Client: An aspartate sits among valines on a strand of my target, a DUF7146 domain-containing protein from Methylobacterium. What suits such a site?

The target: MMSLPAFAQALGGKIVSGGVSFAPSWHSDPRDLSGRLIPDPTFRNGYRAKTFSPADDPLRLRDYIDQMCGLPRFEHRADYRAPEPSPAEQARREEERERLRLVRAAEDKIRAERLLRIWHAADEDPGGLVRLRYLREIRRVELPDEACGYTVRFHRACPWEGDRVPAMVCAFRDLHTNEVVGLHRTRLDPETGAKIGRRMLGRVTGAAIMLTPPADVTMGLHIAEGVESALAGMMLDLRPMWATGSAGGIASFPVLGGLDVLTICAETDRSGANAAAIQECGTRWVEAGRAVDVVQPRGAGDMNDVLTEEPGR

The starting minibinder: MDEPFFPFSLDDYLDEREALLEAHRNGEDPEEFLEARAASDDLVERVAGRVLLRIWRDYQARGRPLFALAA

Modelled complex:
Amino acid sequence: MMSLPAFAQALGGKIVSGGVSFAPSWHSDPRDLSGRLIPDPTFRNGYRAKTFSPADDPLRLRDYIDQMCGLPRFEHRADYRAPEPSPAEQARREEERERLRLVRAAEDKIRAERLLRIWHAADEDPGGLVRLRYLREIRRVELPDEACGYTVRFHRACPWEGDRVPAMVCAFRDLHTNEVVGLHRTRLDPETGAKIGRRMLGRVTGAAIMLTPPADVTMGLHIAEGVESALAGMMLDLRPMWATGSAGGIASFPVLGGLDVLTICAETDRSGANAAAIQECGTRWVEAGRAVDVVQPRGAGDMNDVLTEEPGR
Amino acid sequence: MDEPFFPFSLDDYLDEREALLEAHRNGEDPEEFLEARAASDDLVERVAGRVLLRIWRDYQARGRPLFALAA
Repeated sequence: MMSLPAFAQALGGKIVSGGVSFAPSWHSDPRDLSGRLIPDPTFRNGYRAKTFSPADDPLRLRDYIDQMCGLPRFEHRADYRAPEPSPAEQARREEERERLRLVRAAEDKIRAERLLRIWHAADEDPGGLVRLRYLREIRRVELPDEACGYTVRFHRACPWEGDRVPAMVCAFRDLHTNEVVGLHRTRLDPETGAKIGRRMLGRVTGAAIMLTPPADVTMGLHIAEGVESALAGMMLDLRPMWATGSAGGIASFPVLGGLDVLTICAETDRSGANAAAIQECGTRWVEAGRAVDVVQPRGAGDMNDVLTEEPGR
Repeated sequence: MDEPFFPFSLDDYLDEREALLEAHRNGEDPEEFLEARAASDDLVERVAGRVLLRIWRDYQARGRPLFALAA
């Protein structure tokens, strides 16, 4: 991340109140410090920016800053292609792919049947261990009624590495069919409600934990990586809301028909995987003509961390 | 080339949400308030206002109050 003095030097600006005030090159008066930059590691290229001139295009301002500071600009990358194999090799590879496809289909059917048995055996009322002990008391979030049973359940004896344990179970539903295709299982201590562990079962790619049922998603959608982060966002009116379960789920989140806007609730993570996933997803939605916004929690955390740190308001 | 998705902080969103709640308590029309904020000269206010305006319209289309207003 560039330092505050480095930003100031690159922009020919002044350091004022923890930020840089500067004159964008297209303003005729170099003393008209209409541009403002504040370093912020949670934002793309480590800063957020604004202009005090109503005629200025915010996108032009960001392009200017990135260019002057030598920072990465947003660009679409061309695909790489591998060399073609011989016709005989192609035929052999096609035959093997088909055989593997059939084996995988049979295995997928068995796994799908097993996960549905687990889902259907889970209590549709998430109960006190999930709703009160884990979510309200420990995570300090509320579980919306519309998510109960449809998305979040309690399993009294969830299969877990050869054991059967109490668990919060969240359905991953296919983004197009809305069928349950995966389970997000959170093992809970039956005495305290504390999270002991977390395991995925089934498919996560092309699916989401639909904390707002899809029938209620008609104009725009909010997504977050984690279930608890998504629930925290819903308490702050960031809804309708779905959780993707992973940074990879954000990165691959497809453009959905009928939605004009996607809002992505970001995390500050250790690897930068969340930020990279947001860039990939956002590019896809914007290239499809949709609006994209990104909400960043302060500091090194997610939406739930903000709620657990707020002492009553 | 440079596509607009505007990262803004949760704190900025919450500040704008509080401004909406205050406007509502003062009897202002929430949609008119948010439309003015979405046209603000301040980039952060403009983005947060736009997000809230979309949420408000979505809630209105479903006949649901905002969570903060329903408490």

Consultant: Every structure and outcome here is a computed prediction, untested by experiment. The binder has 71 residues, so higher numbers, like that aspartate, Asp293, belong to the target. Your starting design is the current lead.

Client: What is the net effect of p.Tyr13Gln + p.Arg17Ile?

Consultant: A large predicted loss in binding. In the lead's first helix, Tyr13 hydrogen-bonds to the Leu236 backbone and rests against Leu236 and Leu238, while Arg17 forms a salt bridge with Asp237. The variant has no reliable pose, but losing the ring, the charge or both probably matters.

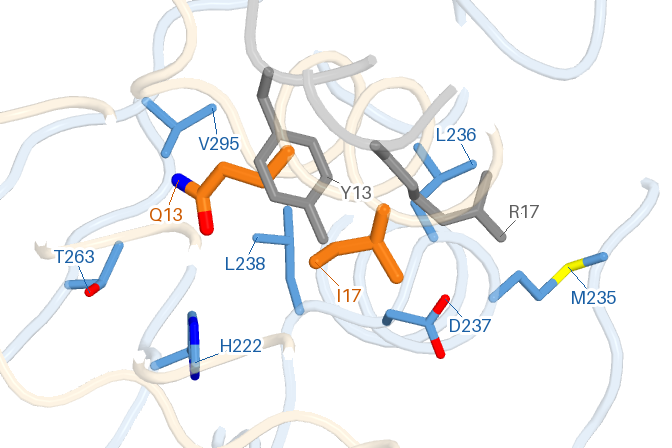
Variant p.Tyr13Gln + p.Arg17Ile overlaid on the lead's pose, with old side chains gray, new ones orange, and target residues including Leu236 and Asp237 blue. In every panel, a dashed line is a polar contact in that particular model; a bond that most other predictions lack is treated as absent in the text.

Client: Would p.Phe5Met + p.Phe6Tyr be an upgrade?

Consultant: No, more of a wash, as modelled. In the binder's opening loop, Met5 keeps phenylalanine's contacts with Gly282 and Val292, trading Gln279 and Val294 for Val286. Either ring at position 6 only grazes the target.

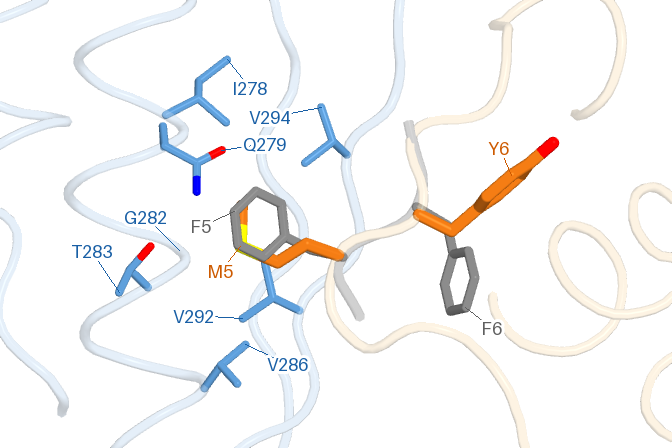
Edits p.Phe5Met + p.Phe6Tyr beside target Gly282, Val286, Val292 and Val294.

Client: Is p.Phe6Val + p.Ile55Gln a poorer binder than the current lead?

Consultant: Yes, it is predicted to be poorer. Ile55, in the third helix, lies against His222, Asp237 and Leu238. Polar glutamine may suit that partly greasy patch less, though the variant's placement is uncertain and Val6 could contribute.

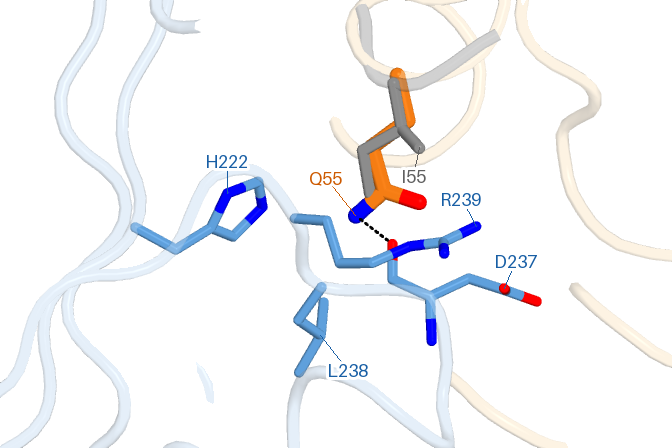
Edit p.Ile55Gln with target His222, Asp237 and Leu238.

Client: What does p.Pro4Gly + p.Arg54Asn do overall?

Consultant: It has no net effect on computed binding. Gly4 loses most of proline's contact with Val286. In the third helix, Asn54 still meets Val261 but gives up the Asp293 salt bridge. New contacts elsewhere, including binder Arg64 pairing with Glu146, may compensate.

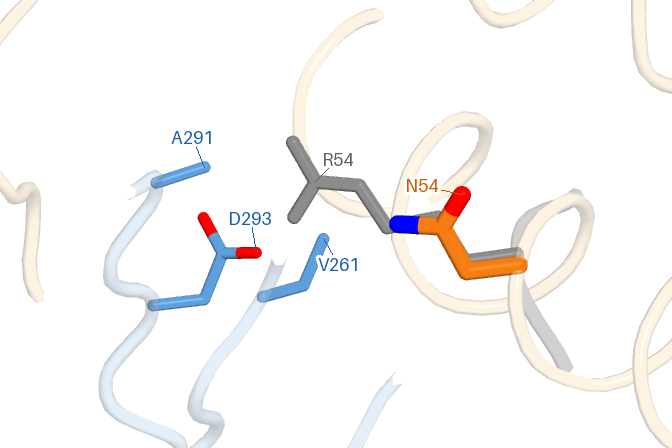
Edit p.Arg54Asn near target Val261 and Asp293.

Client: Suppose someone swaps in p.Arg54Leu + p.Tyr59His. An upgrade?

Consultant: No, a predicted tie. Leu54 exchanges the salt bridge for packing against Met219 and Gly220, keeping Val261. His59 stays against Arg239 without tyrosine's hydrogen bond. Added packing may offset the lost polar links.

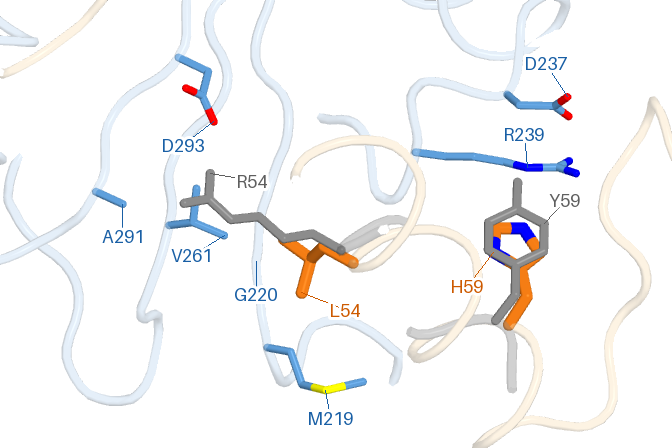
Edits p.Arg54Leu + p.Tyr59His among target Met219, Arg239, Val261 and Asp293.

Client: Does p.Tyr13Arg + p.Ile55Met make a poorer binder?

Consultant: Yes, far poorer by prediction. Both original residues lean on Leu238, and no dependable pose emerges without them. Both variants lacking Tyr13 fare badly, suggesting the target's leucines prefer its ring to a polar side chain, although neither isolates that edit.

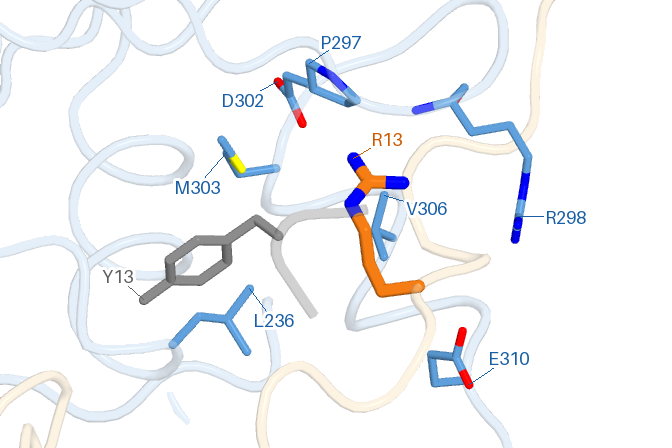
Edit p.Tyr13Arg overlaid on the lead's pose, with target Leu236, Met303 and Val306.

Client: And the net result of p.Leu10Ile + p.Asp58Leu?

Consultant: No expected change in binding. Ile10 keeps the first helix against Leu236, Val295, Met303 and Val306, retains the backbone hydrogen bond to Gln296 and adds Pro297. This hydrophobic patch seems to accept either isomer. Leu58 touches Met219, as aspartate does.

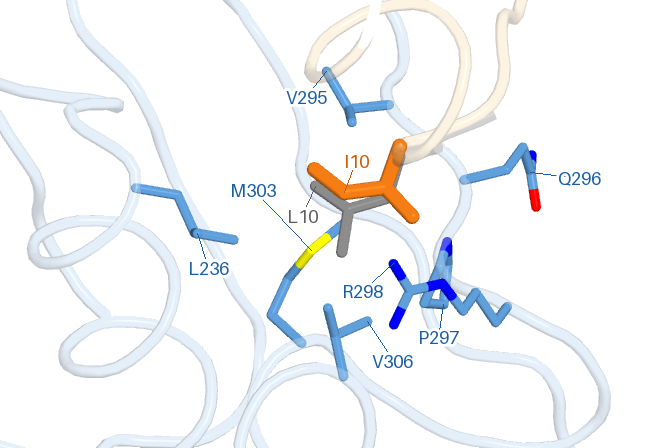
Edit p.Leu10Ile amid target Leu236, Val295, Pro297 and Met303.

Client: Would p.Pro4Ala + p.Asp41Pro be a step up?

Consultant: No, modelled binding stays level, so the starting design remains the current lead. Alanine has the backbone NH that proline lacks, and Ala4 swaps Val286 packing for a backbone hydrogen bond with Val292. Binder loop position 41 makes no lasting contact either way.

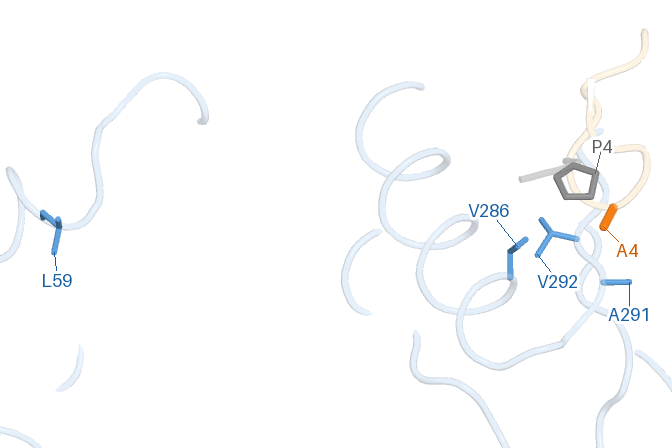
Edit p.Pro4Ala beside target Val286 and Val292.

Client: Is p.Arg17Lys + p.Val51Tyr a poorer binder?

Consultant: No, it is predicted to be better, and becomes the current lead with both edits. Val51, in the third helix, touches only Asp293. Tyrosine also reaches Leu238 and Thr263 and hydrogen-bonds to His222. Lys17 keeps the Asp237 salt bridge but leaves Leu236. A longer, polar-tipped ring filling that mixed surface plausibly explains the gain, though the edits come together.

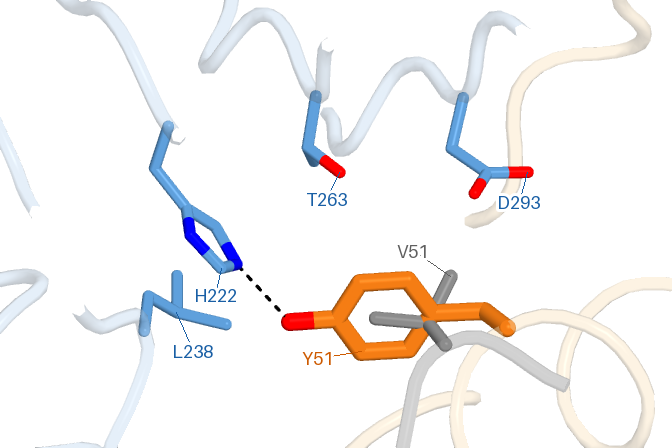
Edit p.Val51Tyr with target His222, Leu238, Thr263 and Asp293.

Client: What is the net effect of adding p.Phe8Tyr + p.Phe67Tyr?

Consultant: A large loss in computed binding. Phe8 forms backbone hydrogen bonds with Val294 and Gln296 and lies against Val295, while Phe67, in the closing loop, touches Asp237. An added hydroxyl might be hard to accommodate, but without a trustworthy pose the cause stays open.

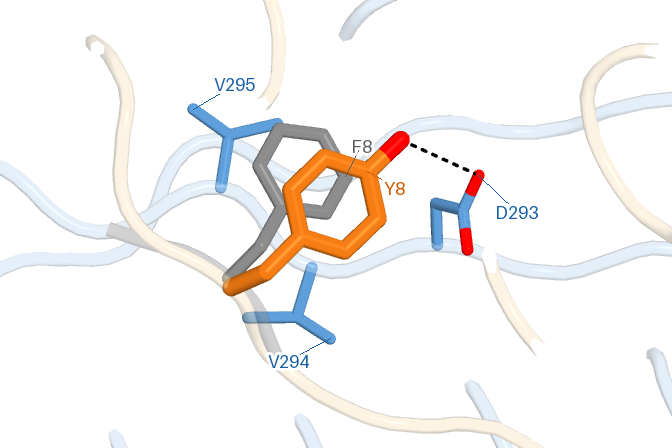
Edit p.Phe8Tyr along target Asp293, Val294 and Val295.

Client: Would p.Pro4Trp + p.Phe67Glu improve on the current lead?

Consultant: No, it is a steep predicted downgrade. Pro4 touches just Val286, whereas Trp4 spreads across Gly282, Thr283, Val286, Val292 and Val294, apparently displacing binder Phe5 from much of that patch. Glu67 loses the Asp237 contact, perhaps through repulsion between like charges.

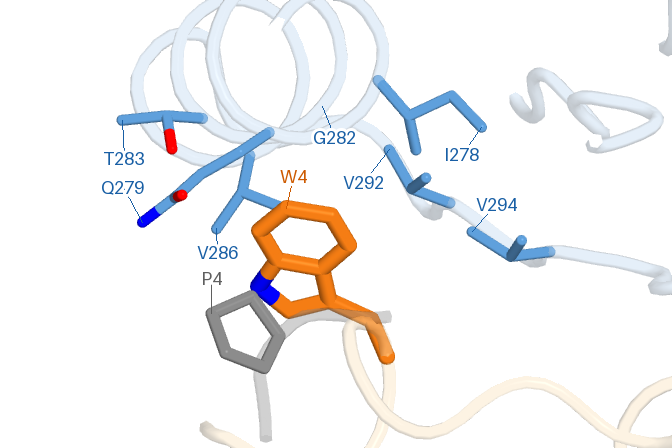
Edit p.Pro4Trp near target Gly282, Val286 and Val292, with the old binder overlaid on the new pose.

Client: Is p.Phe6Tyr + p.Arg62Val poorer than the current lead?

Consultant: No, it is a far better binder by prediction, and both edits carry forward. Their own contacts don't explain it: Tyr6 only brushes Val294, like phenylalanine, and Val62, in the third helix, touches Thr218 less than arginine does. Elsewhere, Arg54 gains packing against Asp293 and Asp58 hydrogen-bonds to the Gly220 backbone, so that helix may sit more snugly.

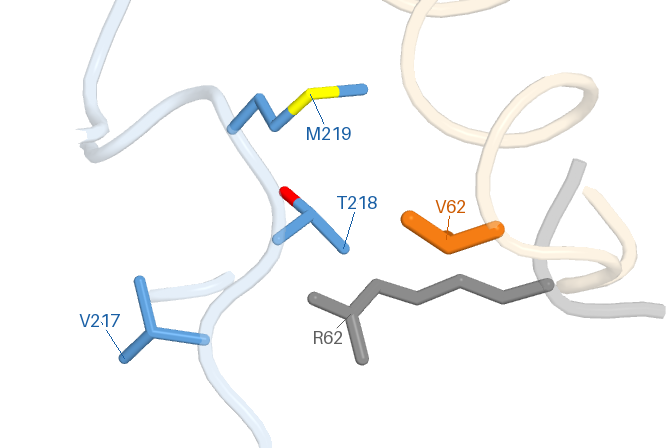
Edit p.Arg62Val beside target Val217, Thr218 and Met219.

Client: Where does p.Phe5Met + p.Pro7Ser leave binding?

Consultant: At a large predicted net loss. Met5 keeps Gly282, Val286 and Val292 but lacks phenylalanine's reach to Gln279, Thr283 and Val294. Ser7 replaces proline's packing against Val294 and Gln296 with a hydrogen bond to Gln296. Since Met5 is tolerated in the earlier variant, losing proline's rigidity may matter, or the accompanying Tyr6 edit may mask a cost there.

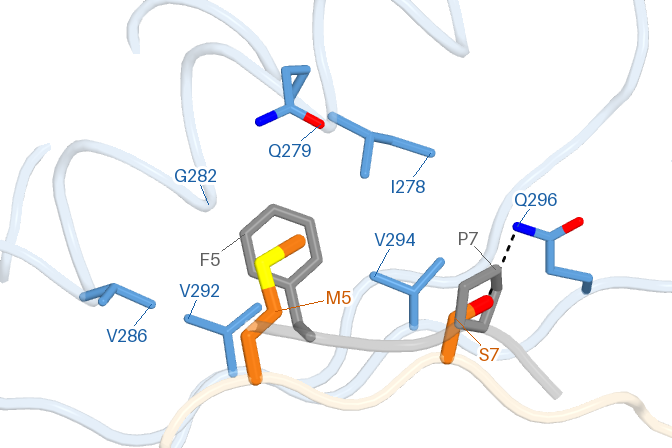
Edits p.Phe5Met + p.Pro7Ser with target Gly282, Val286, Val294 and Gln296.

Client: Suppose p.Pro4Gly + p.Arg54His goes in. Is that an upgrade?

Consultant: No, a major downgrade in expected binding. In the lead, Pro4 meets Val286, and Arg54 lies along Val261 and Ala291 while pairing with Asp293. The variant cannot be placed reliably. Shorter, mostly neutral histidine probably loses that pairing, yet Gly4, Asn54 and Leu54 are tolerated in earlier variants, so the cost may be specific to histidine or to this lead.

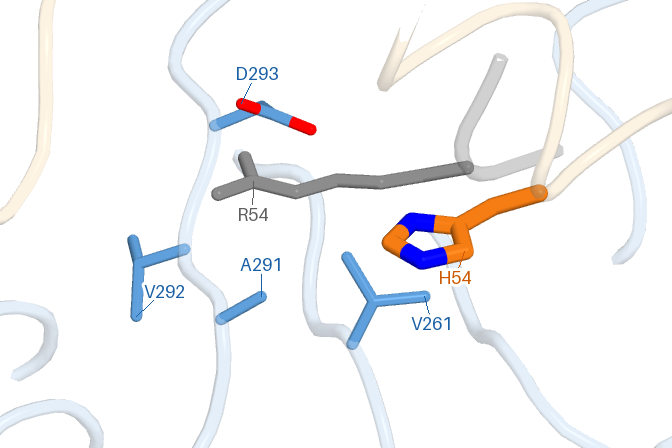
Edit p.Arg54His near target Val261, Ala291 and Asp293.

Client: Which design comes out best?

Consultant: The one carrying p.Phe6Tyr + p.Arg17Lys + p.Val51Tyr + p.Arg62Val. It is predicted to bind far better than the start, with a confidently modelled interface.

Its sequence: MDEPFYPFSLDDYLDEKEALLEAHRNGEDPEEFLEARAASDDLVERVAGRYLLRIWRDYQAVGRPLFALAA

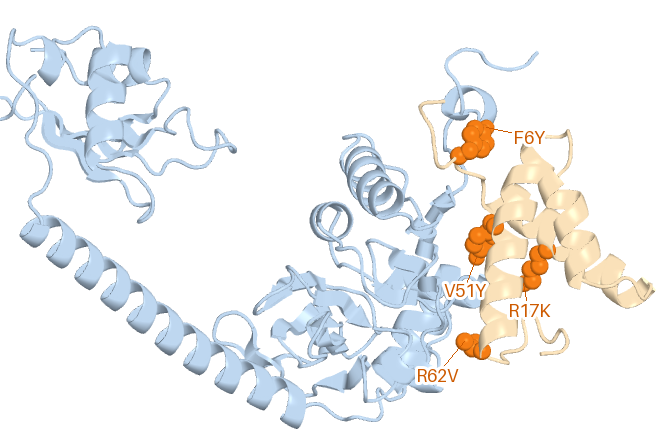
The final complex, with the target pale blue, the binder pale orange and side chains that differ from the start as orange spheres.

Client: So what does this target want?

Consultant: The predictions favor a hydrophobic loop along the target's valine-rich strand, with Phe5 between strand and helix, Pro7 against Val294, and backbone hydrogen bonds from positions 8 and 10. In the first helix they favor a branched aliphatic residue at 10, tyrosine at 13 and a positive charge at 17 facing Asp237. In the third, the best model has Tyr51 reaching His222, Arg50 and Arg54 pairing with Asp293, and Asp58 and Tyr59 bonding to target backbone. Tyr6 and Val62 are favored as a pair despite scant contact.

The warnings all come from paired edits: avoid glutamine or arginine at 13, glutamine at 55, tryptophan crowding position 4, glutamate at 67, histidine at 54, tyrosines at both 8 and 67, and giving up Phe5 and Pro7 together.